Binding a helical surface of a Thermococcus DUF835 protein

A surface that mixes hydrocarbon with charge poses a chemical problem: covering the nonpolar groups also strips water from their charged neighbors, which then need new partners. The helical site on this DUF835 domain-containing protein from Thermococcus was such a surface, with tryptophan, methionine and leucine among acidic and basic side chains. The binder was a 72-residue miniprotein. All structures and binding outcomes described here came from computational prediction, not from measurement.

Target sequence: MALVLRRKTSNQGPVVDYRELDRLLAQGGYKKLLITRQPIINSAPSDVVPIWVSKAEHPKAVKPTDLHILESIIWRELQNGTKSVILDALEYLMIENGVERALRFVGKLRDMAILTGATFYVTVSEGIDEKTRAMLRRIVE

Starting binder sequence: QTEEELAAEFLEARKDPKAFKKFAKDFKKRYKGYKGFESQLSYLDFLAKSDDDELDVDYLSFPLKSFFEENQ

In silico complex, binder last:
């Protein structure tokens, strides 16, 4: 039932242009989880929990190839009151893991969000070709 | 019990719904009352129902190790 009851608006589909990120983060009143390349872990808004994806040797960085770590953290946050998951690192994950593994990971995140009643968004840029974008839409929509 | 041993038990149990039901019951008996018990069990249930063929002991060791370390 959760799958069918997901609210749709004209511009609220799971695949969003990267320029929409600020708008998604500015929506207040609920906890958001942001998977990002930016090291904003000490400067994120109070309703945004960042997960920093980087190869940097840093305690707060999760390596882009450690998809199992990202998955575990995301599930834990979804169980702990997170209402929105925003993946703003897809293209980096594609580079580091290959397109197939990265897209399977996106599908798993979407499933986790559905099962917990959270919204899921993934940002894309003009750098993603139309074939890959179509595949992505088919996985998440 | 180690995280690797528990991961191996899970991987064997997930092959069949009846086996997983027993695994979940045993997991509850052993770990009810641990911090994060409900989140950990729900994650294992999610993984058991997935078709992820890359799921292995190394994959599971991270969440299970974290679970044990929170309860030392």

In the starting model, the binder's third helix lay against the target's Trp75, its fourth helix met the target's His68, Ile69 and Ser72, and the loop between them offered acidic groups to the target's Arg101, Arg104 and Lys108. Each mutant was made from the best design so far and compared with it.

1. P63K replaced a fourth-helix proline that only grazed the target's Ser72. Predicted affinity decreased sharply, and no reliable pose emerged. So small a contact hardly explained the loss, although proline may have shaped the local backbone.

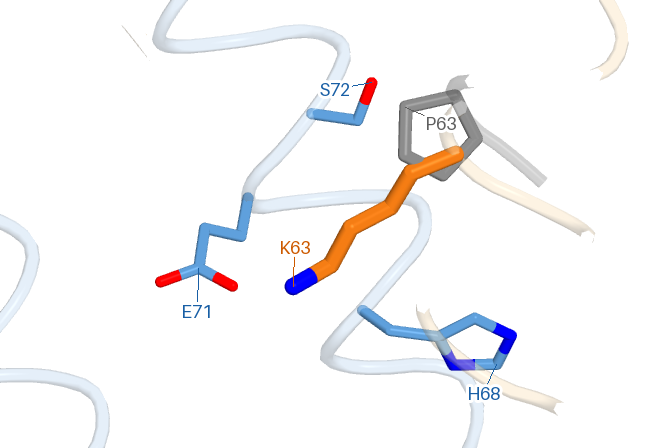
P63K overlaid on the earlier pose near target His68, Glu71 and Ser72, with the old side chain gray, the new one orange and target residues blue. Here and below, any dashes link polar atoms that lie close in one sampled model; the description keeps to bonds found in a majority of the models.

2. Y43F removed the hydroxyl from a third-helix tyrosine that hydrogen-bonded to the target's Glu71 and lay against Glu71, Ser72 and Trp75. The mutant was expected to be a weaker binder. Its placement was uncertain, but the hydroxyl plausibly helped at this stage by giving the carboxylate a partner.

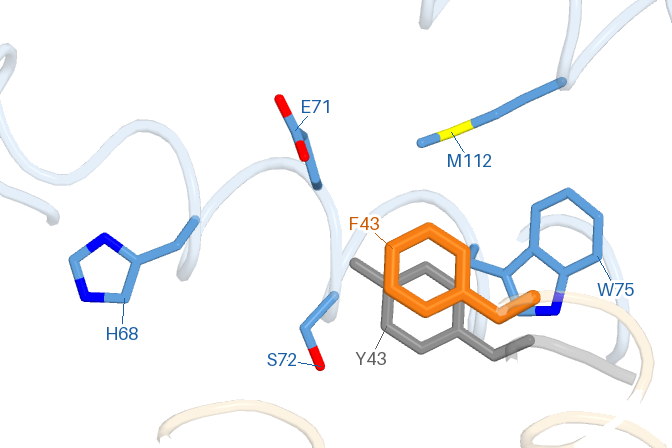
Y43F near target Glu71, Ser72 and Trp75.

3. S50W enlarged a loop serine with no lasting target contact, and F62Y added a hydroxyl to a fourth-helix ring resting on the target's Ile69 and Ser72. The pair was predicted to stabilize the complex and became the best design so far. Trp50 covered the target's Gly107, Lys108 and Asp111, while Tyr62 kept the old contacts. Glycine's lack of a side chain probably left room for the indole, though neither replacement was tested alone.

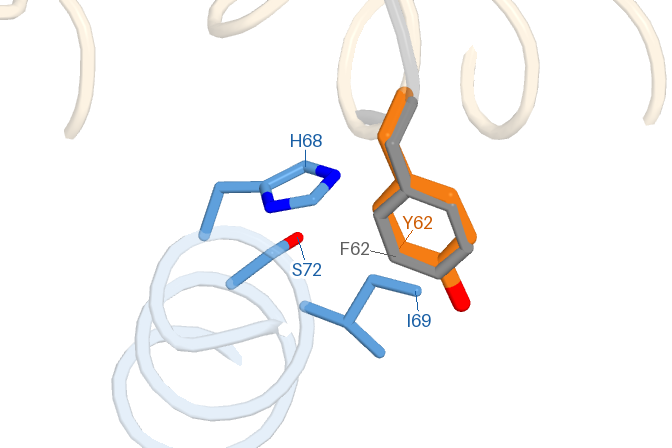
F62Y beside target His68, Ile69 and Ser72.

4. Y43M and F46I exchanged two third-helix rings for aliphatic chains. Tyr43 had contacted the target's Glu71, Ser72 and Trp75, and Phe46 its Trp75, Lys108, Met112 and Leu115. This mutant scored far below the best design so far and could not be placed with confidence. Both rings had bordered the target's indole, and this design apparently could not make up for their loss.

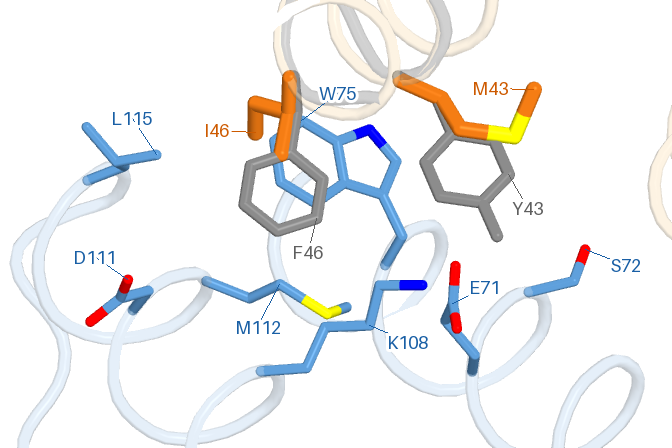
Y43M and F46I overlaid on the earlier pose near target Glu71, Trp75 and Met112.

5. F46I was combined with K49H, at a third-helix position without steady contact, and E54D, which shortened a loop glutamate paired with the target's Arg101. The set was expected to reduce affinity greatly. No dependable pose resulted. Disturbed packing around binder position 46 was a possible cause, but the effects could not be separated.

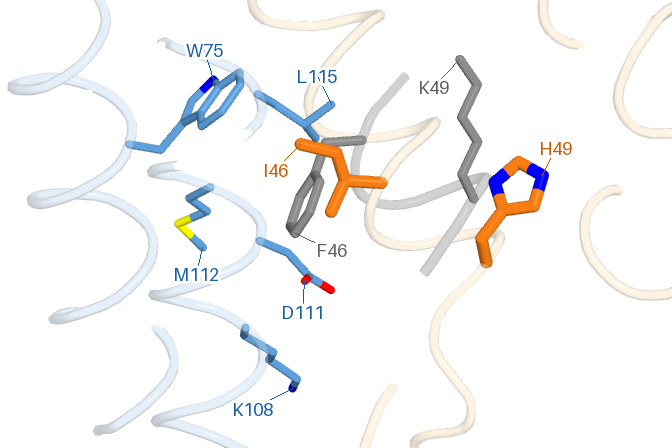
F46I and K49H near target Trp75, Lys108 and Asp111.

6. L47Q altered a third-helix leucine that brushed the target's Glu71 and Lys108. With it came E54D, at the loop's salt bridge to target Arg101, and L60I, at a noncontacting fourth-helix position. Predicted affinity increased, and all three were carried forward. Gln47 hydrogen-bonded to both Glu71 and Lys108, Asp54 paired with target Arg104, and Ile60 still made no steady contact. The binder's Asp58 and Tyr62 gained packing on target His68, while its Tyr43 let go of Glu71 and Ser72. An amide can both donate and accept hydrogen bonds, so Gln47 may have suited a place between opposite charges.

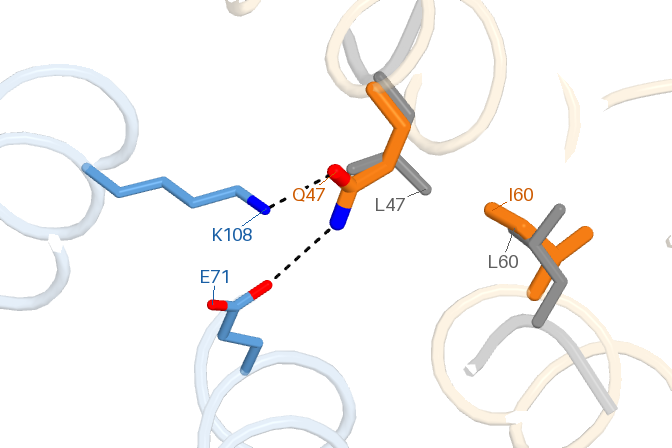
L47Q and L60I, with target Glu71 and Lys108.

7. F46E put a carboxylate in place of the ring against the target's Trp75, Lys108, Asp111, Met112 and Leu115, and Y62L removed the ring against its His68, Ile69 and Ser72. A much weaker binder was expected, and the model found no convincing pose. Burying an acid among nonpolar groups and beside Asp111 was probably costly, though Y62L may also have contributed.

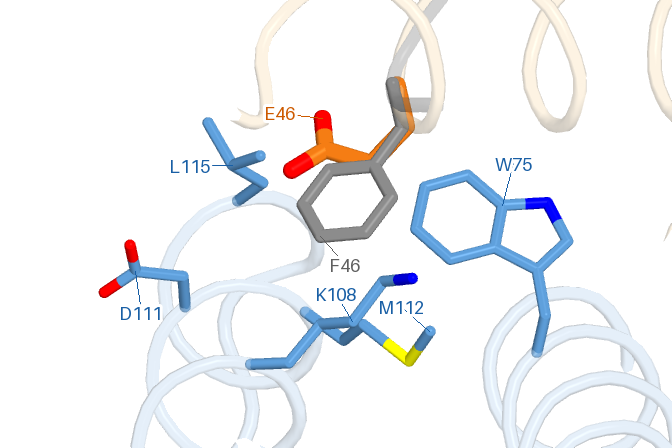
F46E overlaid on the earlier pose near target Trp75, Asp111 and Met112.

8. A8E introduced a charge in the first helix, where alanine had no steady target contact. The mutant scored above the best design so far and took its place. Glu8 also stayed clear of the target, but the binder's Glu70 gained a salt bridge to target Arg76. Any effect was presumably indirect.

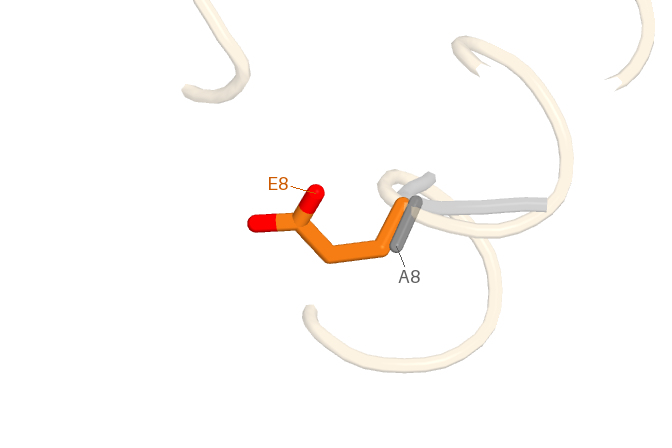
A8E, with no target residue close enough to be drawn.

9. F46L replaced the ring beside the target's Trp75 and Met112. In the fourth helix, Y59V shortened a residue lying on the target's Leu67, His68 and Glu71, and E70Y removed the acid paired with its Arg76. These were predicted to destabilize the complex severely. No pose was trustworthy, perhaps because several separate attachments had changed at once.

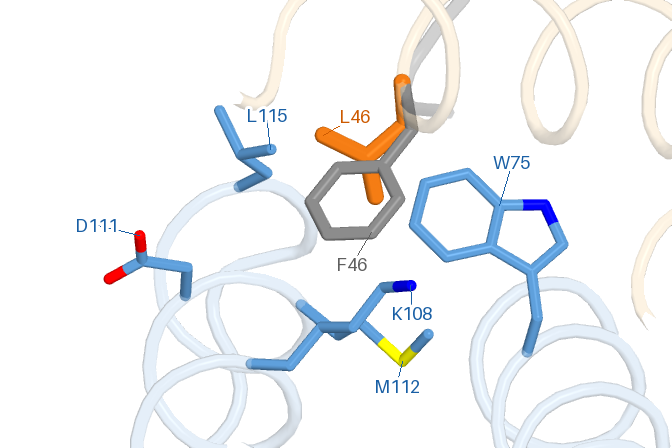
F46L overlaid on the earlier pose near target Trp75, Met112 and Leu115.

10. S42Y enlarged a third-helix serine hydrogen-bonded to the target's Trp75, Y43F altered the neighboring ring on that indole, and W50D removed the cover over the target's Gly107, Lys108 and Asp111. Predicted affinity decreased steeply, with no well-defined pose. Crowding at Trp75 and repulsion between the binder's Asp50 and Asp111 were both plausible causes.

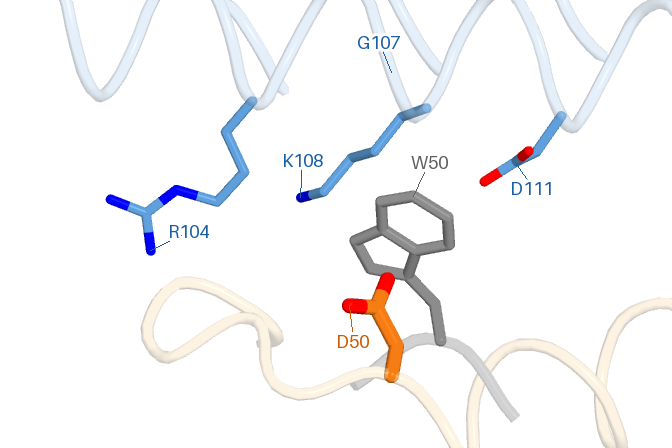
W50D near target Arg104, Gly107, Lys108 and Asp111.

11. Y62L and S66Y lay in the fourth helix, where Tyr62 rested on the target's His68, Ile69 and Ser72, and Ser66 just reached its Arg76. The pair was expected to reduce affinity markedly. Leu62 retained only Ser72, Tyr66 merely skimmed Ser72 and Arg76, and the binder's Ser42 lost its hydrogen bond to target Trp75. The new ring apparently failed to restore the packing given up.

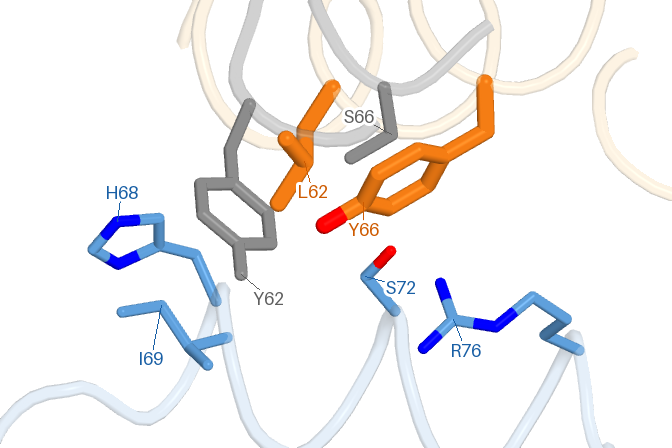
Y62L and S66Y beside target His68, Ile69, Ser72 and Arg76.

12. Y43M was tried alone, at a tyrosine that now touched only the target's Trp75. It scored far below the best design so far. Met43 reached target Glu71 as well as Trp75, but the binder lost Ser42's hydrogen bond to Trp75 and Asp58's contact with target His68. A flexible chain may have supported the surrounding arrangement less well than the ring.

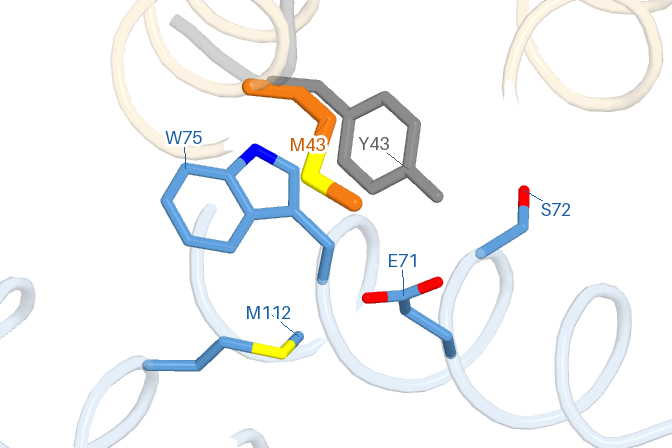
Y43M near target Glu71, Ser72 and Trp75.

13. E8K reversed the charge at the noncontacting first-helix position. The replacement was expected to enhance affinity and was retained. Lys8 remained away from the target, while the binder's Phe46 gained packing on target Asp111, and its Asp54 on target Arg101. Since each charge had been favored in turn, no simple electrostatic explanation fitted.

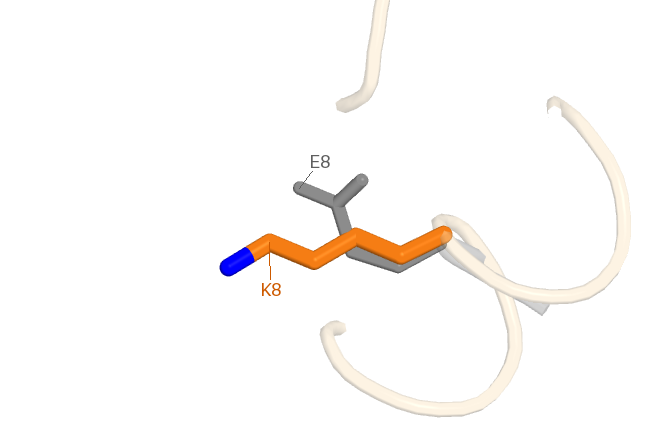
E8K, with no target residue near enough to be shown.

14. Y43M and F46I replaced the rings on the target's Trp75, and Y59R the ring on its Leu67, His68 and Glu71. Predicted affinity was essentially unchanged, so the best design so far stood. Met43 extended to target Met112, while Ile46 lost Trp75 but kept the other contacts of Phe46. Arg59 held only His68 and approached the like charge of target Arg101. A new salt bridge from binder Lys49 to target Asp111 may have helped offset the hydrogen bonds lost from binder Ser42 and Gln47.

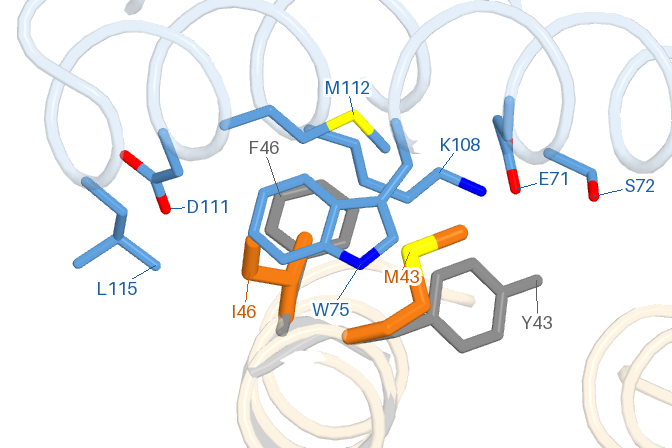
F46I and Y43M near target Trp75, Met112 and Leu115, with the old binder overlaid on the new pose.

15. Y43M and F46I were next applied by themselves to the rings against the target's Trp75. The mutant scored about level with the best design so far and was not adopted. Met43 again reached target Met112 and the Lys49 salt bridge returned, while binder Ser42 and Gln47 lost their hydrogen bonds. The smaller Ile46 may have made room for methionine. The contrast with mutant 4 suggested that tolerance depended on the intervening replacements.

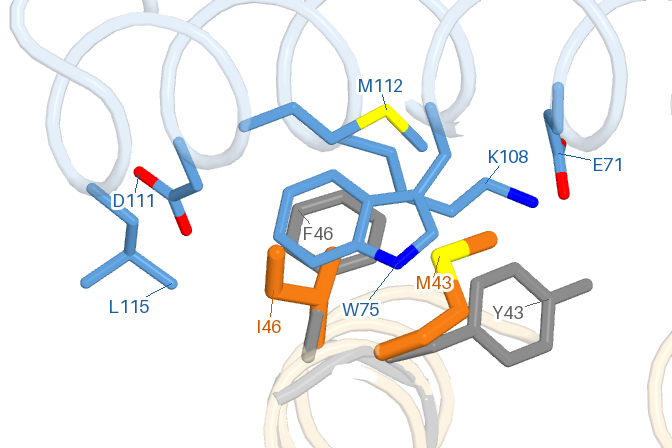
F46I and Y43M near target Trp75, Lys108 and Met112, with the old binder overlaid on the new pose.

16. E4K, at a first-helix position without steady contact, accompanied F46I, beside the target's Trp75 and Met112, and Y59R, beside its Leu67, His68 and Glu71. The complex was predicted to be greatly destabilized, and its geometry was unresolved. Comparison with mutant 14 suggested that Ile46 needed Met43 alongside it, although E4K could not be excluded as a cause.

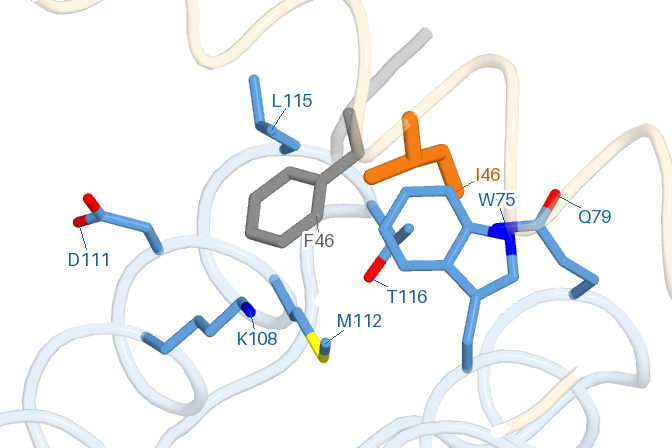
F46I overlaid on the earlier pose near target Trp75, Met112 and Leu115.

17. Y43M alone, now in the Lys8 design, replaced the ring on the target's Trp75. It was expected to give a far weaker binder. Met43 touched target Glu71 and Trp75 without reaching Met112. The binder's Ser39 gained a hydrogen bond to Trp75, but Ser42 lost one, and its Trp50 lost packing on target Arg104 and a hydrogen bond to target Asp111. Set against mutant 15, this implied that methionine fitted only when position 46 changed with it.

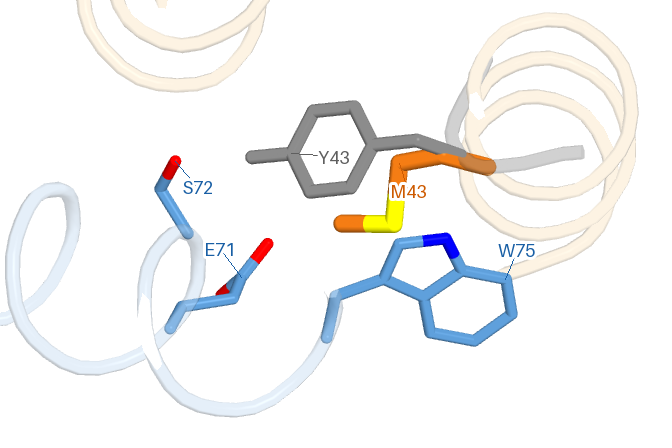
Y43M beside target Glu71, Ser72 and Trp75.

The best design overall was mutant 13, carrying A8K, L47Q, S50W, E54D, L60I and F62Y. It scored far above the starting design, and its predicted interface was confident.

Final binder sequence: QTEEELAKEFLEARKDPKAFKKFAKDFKKRYKGYKGFESQLSYLDFQAKWDDDDLDVDYISYPLKSFFEENQ

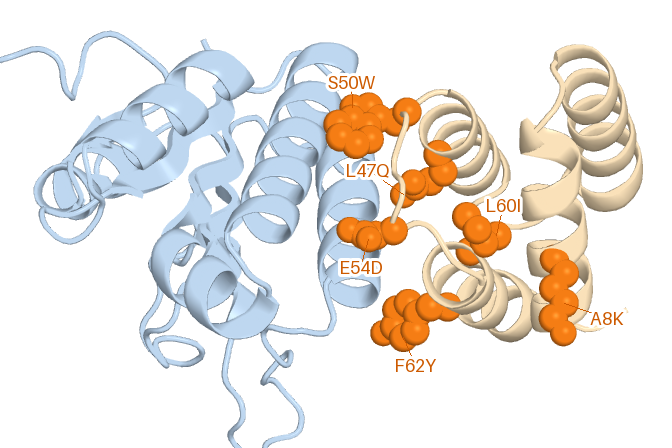
The final complex, with the target pale blue, the binder pale orange and side chains that differ from the start as orange spheres.

The predictions favored a nonpolar center with matched polar groups around it. Binder Tyr43 and Phe46 covered the target's Trp75, with Phe46 extending to Met112 and Leu115, while binder Ser39 and Ser42 hydrogen-bonded to Trp75. The favored design also had a broad ring at binder position 50 over target Gly107, an amide at 47 between target Glu71 and Lys108, and aromatic rings at 59 and 62 around target His68. Acids at binder positions 52, 54 and 70 met the target's Lys108, Arg101 and Arg104, and Arg76, respectively.

The predictions disfavored replacing Pro63 with lysine, replacing Tyr43 alone, and combinations that put an acid at binder position 46 or 50 or leucine at 62. Methionine at 43 and isoleucine at 46 were tolerated only together and only in the final background, with no predicted gain over the two rings.